Biochemist: The target is an HTH merR-type domain-containing protein from Bradyrhizobium: MSIYEHFLTHSDLLKLLPGLKAQTLRNWSRDGFVDVEERFPGVGADRKYSALGVIKLAAMHQLVELGVAVSVAREMTCELGPKVVTAWHLSRVSSHHERVLVWKEEDGTYTLSTRPPVGLERQNLPPAYIVLEIGLLTIEMRERMERLHLEEDAA

The starting design is a 65-residue minibinder: MEEFDLEYVQEIFEEAMEEIAQEHDPGSEEYIKKLEKVRKVFEEFKEDFERYFEEELEDEREERE

Co-folded model of the target and the binder:
Amino acid sequence: MSIYEHFLTHSDLLKLLPGLKAQTLRNWSRDGFVDVEERFPGVGADRKYSALGVIKLAAMHQLVELGVAVSVAREMTCELGPKVVTAWHLSRVSSHHERVLVWKEEDGTYTLSTRPPVGLERQNLPPAYIVLEIGLLTIEMRERMERLHLEEDAA
Amino acid sequence: MEEFDLEYVQEIFEEAMEEIAQEHDPGSEEYIKKLEKVRKVFEEFKEDFERYFEEELEDEREERE
């Protein structure tokens, strides 16, 4: 399965993310928070989503479920693409599970880091930060997508 | 794109290859098979990584125009 190919339907997303309400998904899609392809623009009934887009959405949804404001969760996750692509491929050949550390800078922007702090570098972390287990999330979502694909083929 | 480091990812792929060399003799069937898989996955990663940036640049240009 290509991480970029848009063939997941709106119904598929709701099955992949069982805590996400349909109206919330429509709102987030309308606001540009989800990577979506409309094959018949203006109709909305033929929206397709990529695995990349769904995994980024899953991260955003987890943050919102933890009480992070939607606009903040979007800002934290909107640039996760390269890290999701990395996790998607690295999980096939390594036991390394990619982690992304997220914290707010003094200027109000967010920093994402994939390198674990070691030694003296741990002392440079802010007193609070979020850890996104993007490697584990990516693996889980890929497994859900594979199960969903098998169920659809058997039907 | 803050804090993404392609060299860090390359180091992880190299560590995977070193693990294979520690588990199997170079030239063995298992060594060759596992090494070829790692190289194939790394090439697929590089292609998807490059495609991500190409698509992001096109989307940003279209939104500005």

Where do they meet?

Structural biologist: Two binder helices lie against the target's helical stretch from G81 to V93, with nearby loops contributing target Y4, H96 and R115. All structures and binding changes here are computed, not measured in the lab.

Biochemist: I'll name each binder residue first, then its partners on the target. I12 packs on L90 and H96, E44 forms a salt bridge with R92, and F45 covers V85, T86 and H89. What's the likely effect of I12→T, E44→T and F45→Q?

Structural biologist: Likely a large loss in binding, with no reliable pose. Two hydrophobic side chains turn polar and a charge pair disappears, and any of these could be responsible.

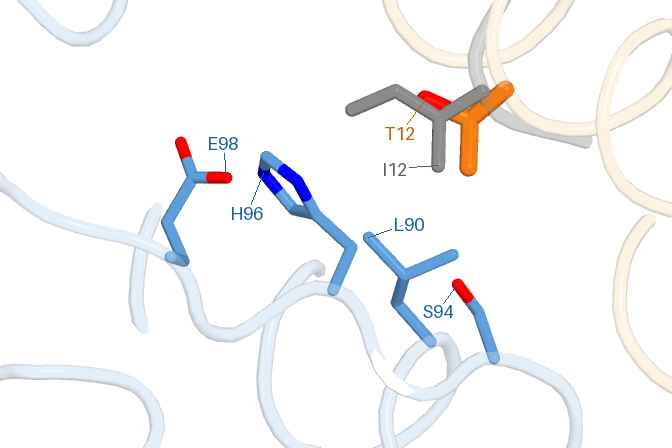
I12→T laid onto the starting pose near target L90 and H96, with the old side chain gray, the new one orange and target residues blue. The close-ups each come from a single predicted structure, whose polar contacts are dashed; the text goes by what most predictions agree on, which may be fewer bonds.

Biochemist: Y8 rests on R115, E11 has no steady partner, and F13 touches L90 and V93. Predict the consequence of Y8→Q, E11→Y and F13→Y.

Structural biologist: Probably no change in engagement. Q8 hydrogen-bonds to H96, while neither new tyrosine holds a contact. Binder V9 and F45 pick up target L90, perhaps compensating. The start remains the baseline.

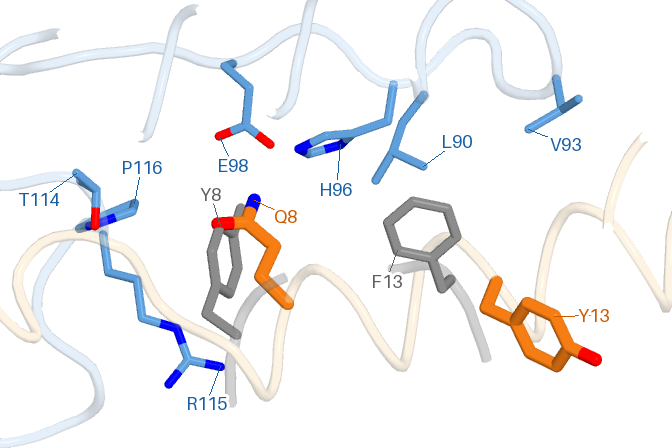
Y8→Q and F13→Y near target L90, V93, H96 and R115.

Biochemist: V41 sits against H89, R92 and V93, and D48 hydrogen-bonds to H89 and, through a backbone contact, target Y4. Should Y8→L, V41→I and D48→L be avoided?

Structural biologist: As a set, yes: predicted binding drops sharply, and the pose is uncertain. Leucine can't supply D48's side-chain hydrogen bond, and isoleucine may crowd position 41.

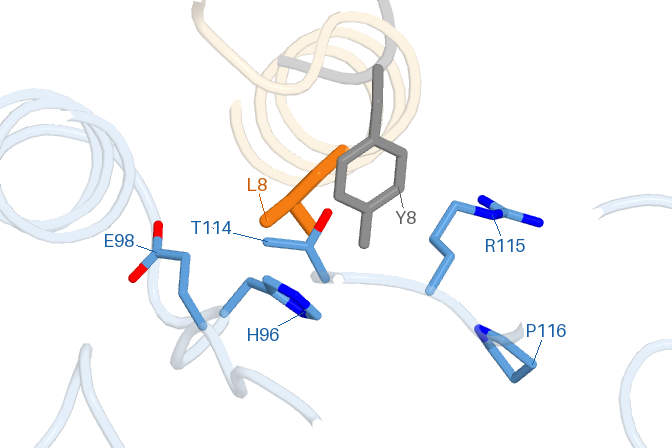
Y8→L near target H96, E98 and R115.

Biochemist: E2 grazes L112. Help me understand how E2→K, with Y8→W and F45→I, affects recognition.

Structural biologist: Modelled recognition suffers, and no clear pose emerges. Isoleucine may not replace F45's broad ring against the target helix, but the other mutations could matter too.

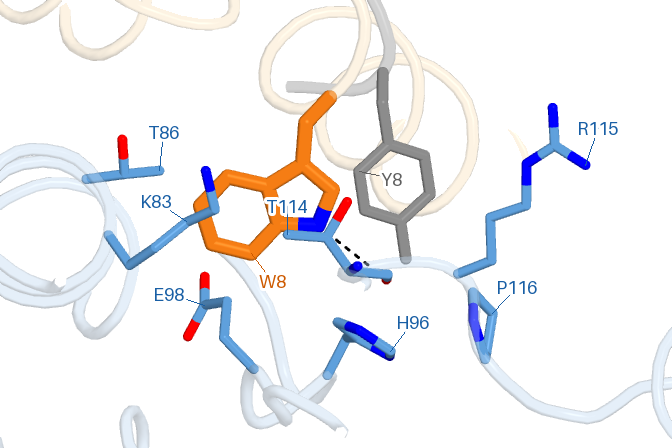
Y8→W near target T86, H96 and R115.

Biochemist: E3 only brushes K83. Rate E3→Y, Y8→Q and V41→D: helps, hurts, or neutral?

Structural biologist: Hurts, the prediction says, leaving no dependable pose. Q8 was tolerated earlier, so I suspect D41, which puts a charge where valine packed against target V93.

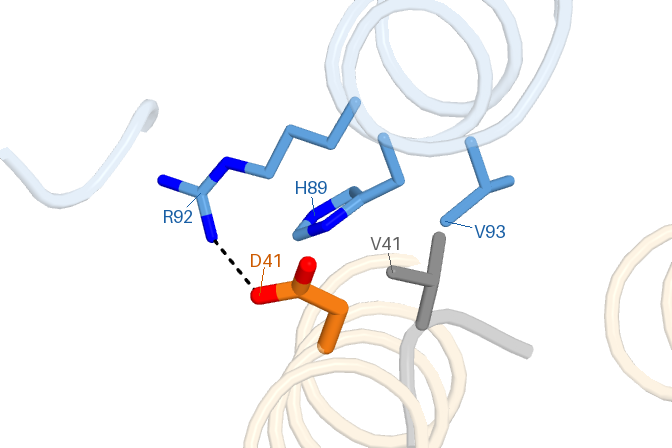
V41→D near target H89, R92 and V93.

Biochemist: F45 and D48 both contact target H89. What's the likely effect of F45→T with D48→Y?

Structural biologist: Likely a loss in binding, again without a settled pose. Shrinking one side chain and enlarging the other may spoil the fit around that histidine.

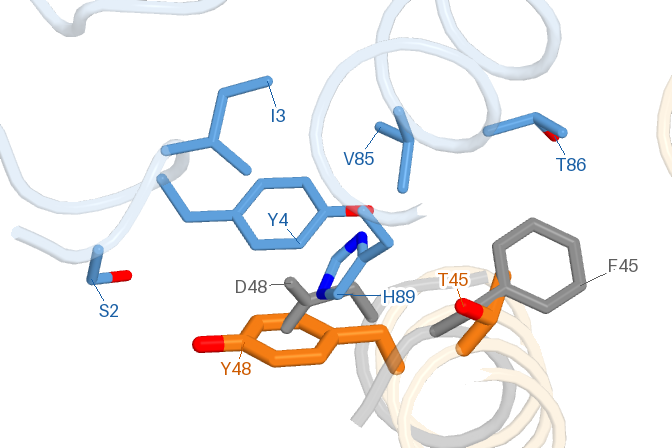
F45→T and D48→Y near target Y4, T86 and H89.

Biochemist: A16 just reaches V93. Y52 packs on target Y4, G81 and P82, with a backbone hydrogen bond to Y4. Predict the consequence of A16→V and Y52→F.

Structural biologist: Probably stronger engagement, and this becomes the baseline. V16 packs on V93 and S94, while F52 keeps only P82. Valine's extra bulk plausibly fills a gap, though neither mutation appears alone.

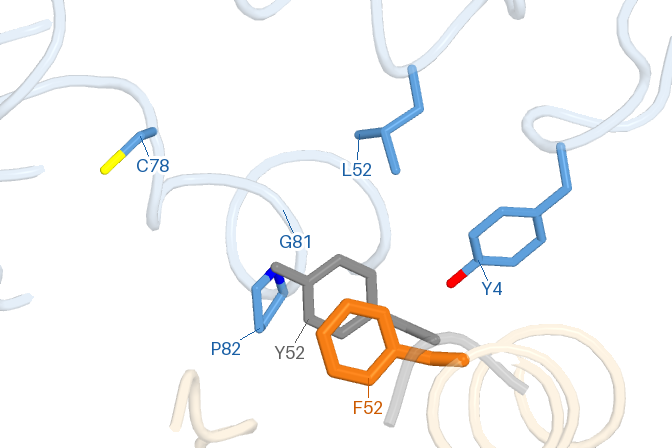
Y52→F near target Y4, G81 and P82.

Biochemist: Y8 now touches T86 and E98 and hydrogen-bonds to H96. V41 and E44 keep their original partners. Should Y8→Q, V41→H and E44→D be avoided?

Structural biologist: Together, yes: expected binding falls steeply, with no trustworthy pose. Histidine may be too bulky at 41, and aspartate too short to reach target R92.

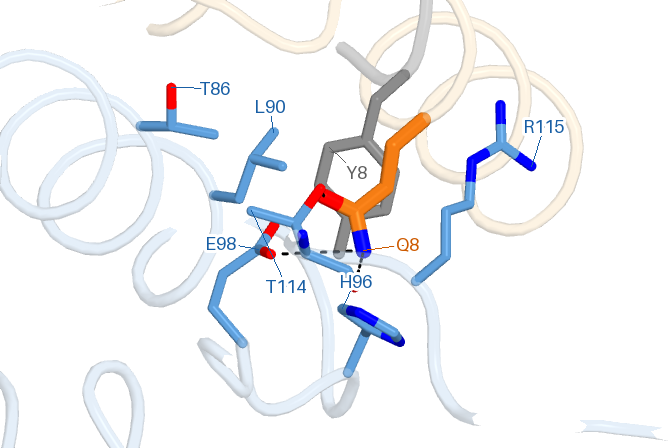
Y8→Q near target T86, H96 and E98.

Biochemist: M17, in the first helix, has no stable target contact. How does M17→L affect recognition?

Structural biologist: Predicted recognition improves, so L17 joins the baseline. It makes no steady contact either, so the interface doesn't explain the gain. Leucine might stabilise the binder's own fold.

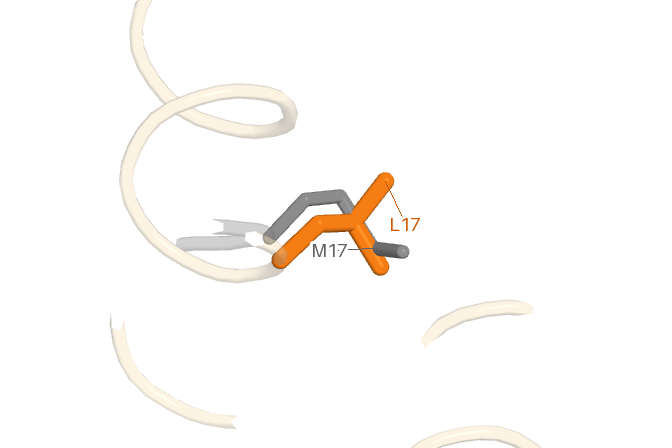
M17→L, with no target residue close enough to draw.

Biochemist: In the binder's opening loop, F4 packs on P82 and V85, and D5 pairs with R115. Rate F4→I with D5→T.

Structural biologist: Hurts badly in the model, and the pose shifts. I4 touches P82 and K83, T5 has no steady partner, and binder Y8 loses target H96 and E98. The ring and the charge may both help position this end.

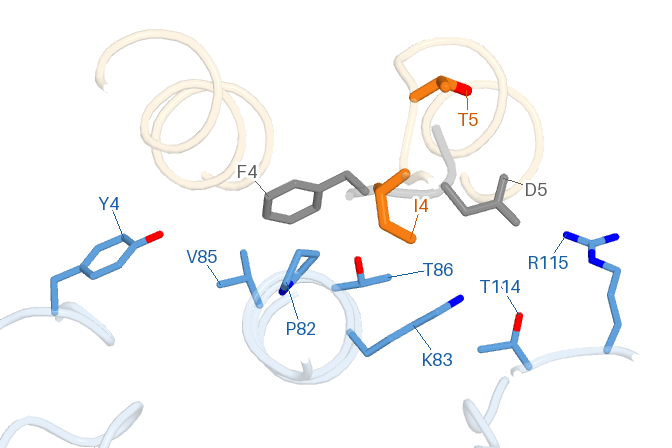
F4→I and D5→T near target P82, V85 and R115.

Biochemist: K37 hydrogen-bonds to R92's backbone, F49 has no regular partner, and E55 skims target Y4. What's the likely effect of K37→Y, F49→A and E55→M?

Structural biologist: Likely a gain in binding, and all three enter the baseline. Y37 packs on V93, M55 packs on Y4, and A49 lightly touches Y4. Binder F52 also gains target L52. More nonpolar contact at both ends of the site could explain it.

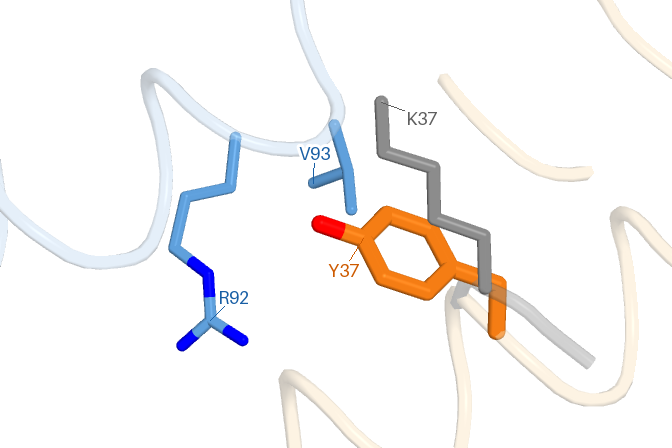
K37→Y near target R92 and V93.

Biochemist: E23 ends the first helix and D25 lies in the following loop, neither steadily touching the target. Predict the consequence of E23→Q and D25→P.

Structural biologist: Probably no change in engagement. Both replacements stay away from the interface, and the baseline stands.

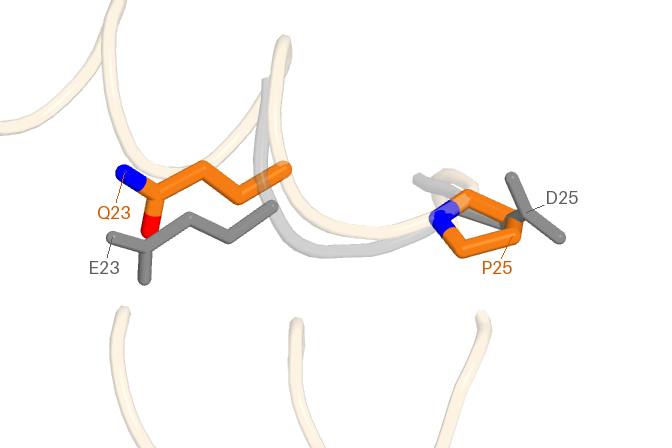
E23→Q and D25→P, with no target residue close enough to draw.

Biochemist: E15 and D59, one on each helix, also lack steady partners. Should E15→M and D59→K be avoided?

Structural biologist: Not necessarily; the pair is predicted to be neutral and isn't kept. Neither gains a partner, which may be why the charge changes matter little.

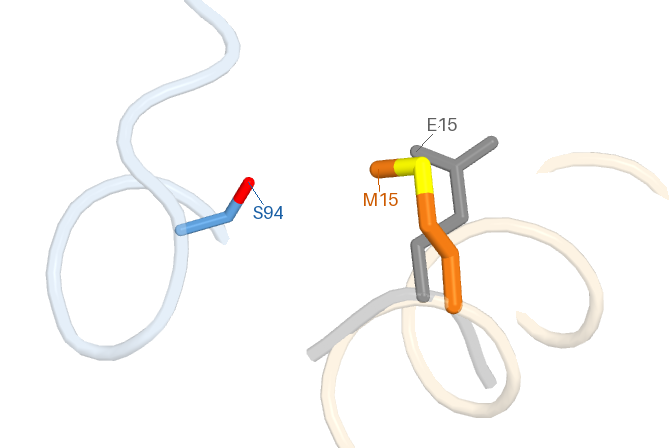
E15→M near target S94.

Biochemist: V38 packs on V93, and R51 on target Y4. What do V38→I and R51→I do to recognition?

Structural biologist: Computed recognition looks essentially the same, so the baseline holds. Each isoleucine keeps the old partner, suggesting that position 51 offers packing more than charge.

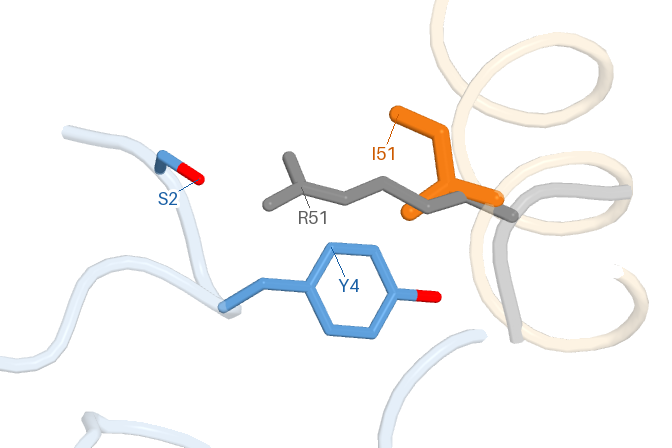
R51→I near target S2 and Y4.

Biochemist: E29 starts the second helix and E63 sits in the tail, both without steady contacts. Rate E29→P with E63→A.

Structural biologist: Neutral by prediction, and not carried forward. Neither engages the target, and proline is often tolerated at a helix's start.

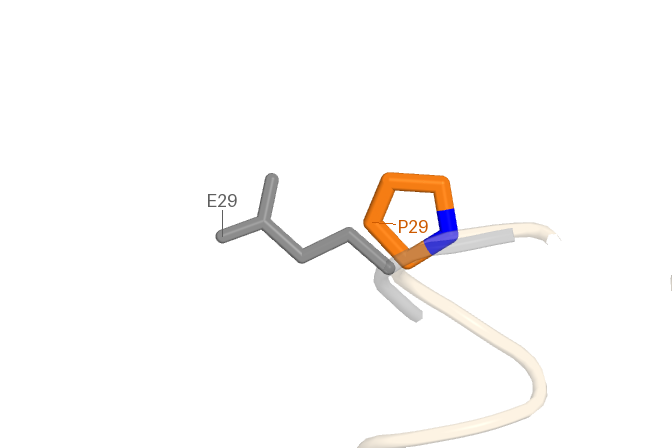
E29→P, with no target residue close enough to draw.

Biochemist: F52 lies against target Y4, L52, G81 and P82, and M55 against Y4. What's the likely effect of F52→E with M55→H?

Structural biologist: Likely a loss in binding. E52 packs on Y4 and hydrogen-bonds to it but loses the other partners, and H55 lets go. This patch seems to prefer nonpolar cover.

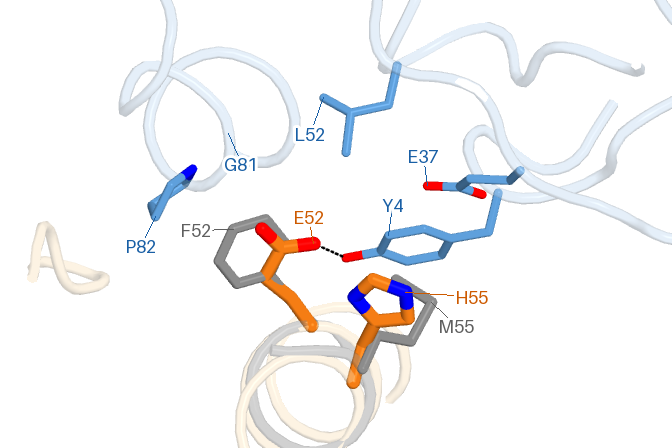
F52→E and M55→H near target Y4, L52 and P82.

Biochemist: F4 still rests on P82 and V85, and V38 on V93. Predict the consequence of F4→L with V38→I.

Structural biologist: Probably weaker engagement. Both keep their partners, but binder I12 loses target H96, Y37 loses V93 and F45 loses T86. I38 was tolerated before, so I suspect L4.

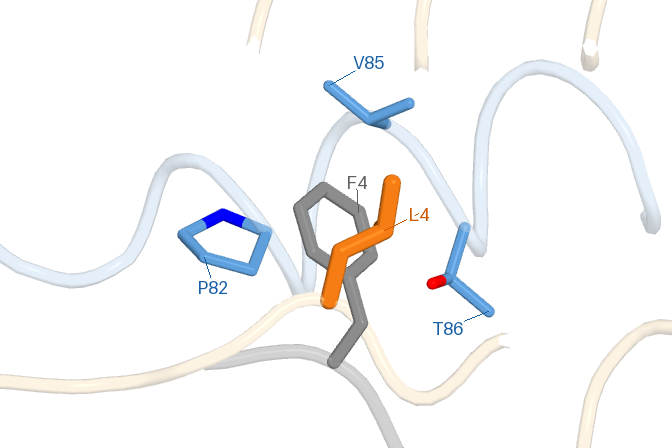
F4→L near target P82, V85 and T86.

Biochemist: Should F4→L by itself be avoided?

Structural biologist: Yes, predicted binding drops greatly. L4 still reaches P82 and V85, yet the I12 and F45 contacts slip as before, and binder F52 loses target Y4. The aromatic ring may help seat both helices.

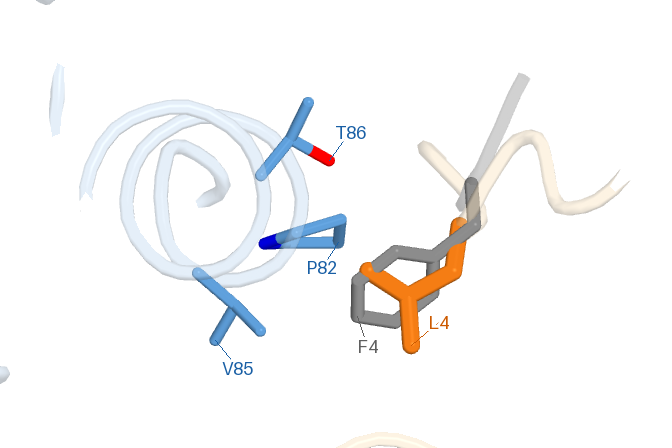
F4→L near target P82, V85 and T86.

Biochemist: L57, like D59, has no steady partner. How is recognition affected by F4→L with L57→A and D59→K?

Structural biologist: Modelled recognition suffers. A57 and K59 gain no partners, L4 keeps P82 and V85, and the same I12 and F45 contacts go. The contacts don't explain why the loss is smaller than with L4 alone.

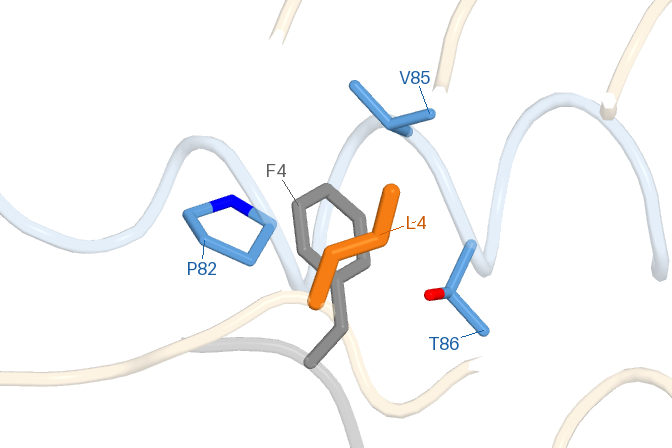
F4→L near target P82, V85 and T86.

Biochemist: Which design comes out best?

Structural biologist: The one carrying A16→V, M17→L, K37→Y, F49→A, Y52→F and E55→M. It has a confident modelled interface and is predicted to bind far better than the start: MEEFDLEYVQEIFEEVLEEIAQEHDPGSEEYIKKLEYVRKVFEEFKEDAERFFEMELEDEREERE

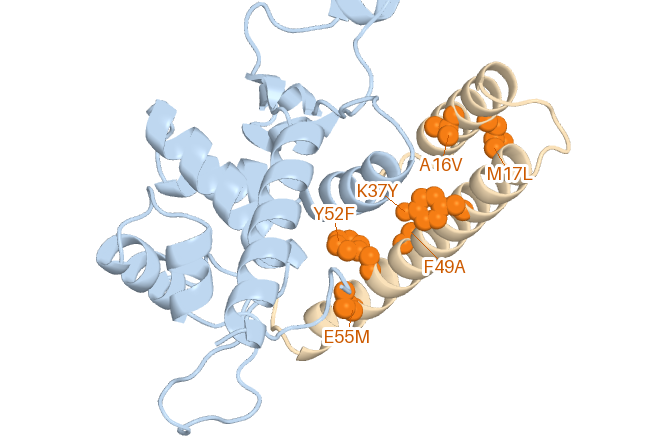
The final complex, with the target pale blue, the binder pale orange and side chains that differ from the start as orange spheres.

Biochemist: So what does this target want from a binder?

Structural biologist: The predictions favor broad nonpolar coverage. That means phenylalanine at binder position 4 against target P82 and V85, and F52 and M55 around target Y4. Binder I12, F13, V16, Y37, V38 and V41 cover the target's L90 to S94 stretch, while F45 lies on target T86 and H89. Leucine is favored at binder position 17, despite having no steady contact.

Polar contacts border that core: binder D5 and E11 pair with target R115, E44 with R92, D48 with H89, and Y8 with H96.

The clearest thing to avoid is replacing F4 with leucine. The predictions also disfavor polar residues at 52 and 55 together, and every variant altering V41, E44, F45 or D48 fared worse, though those mutations always came in groups.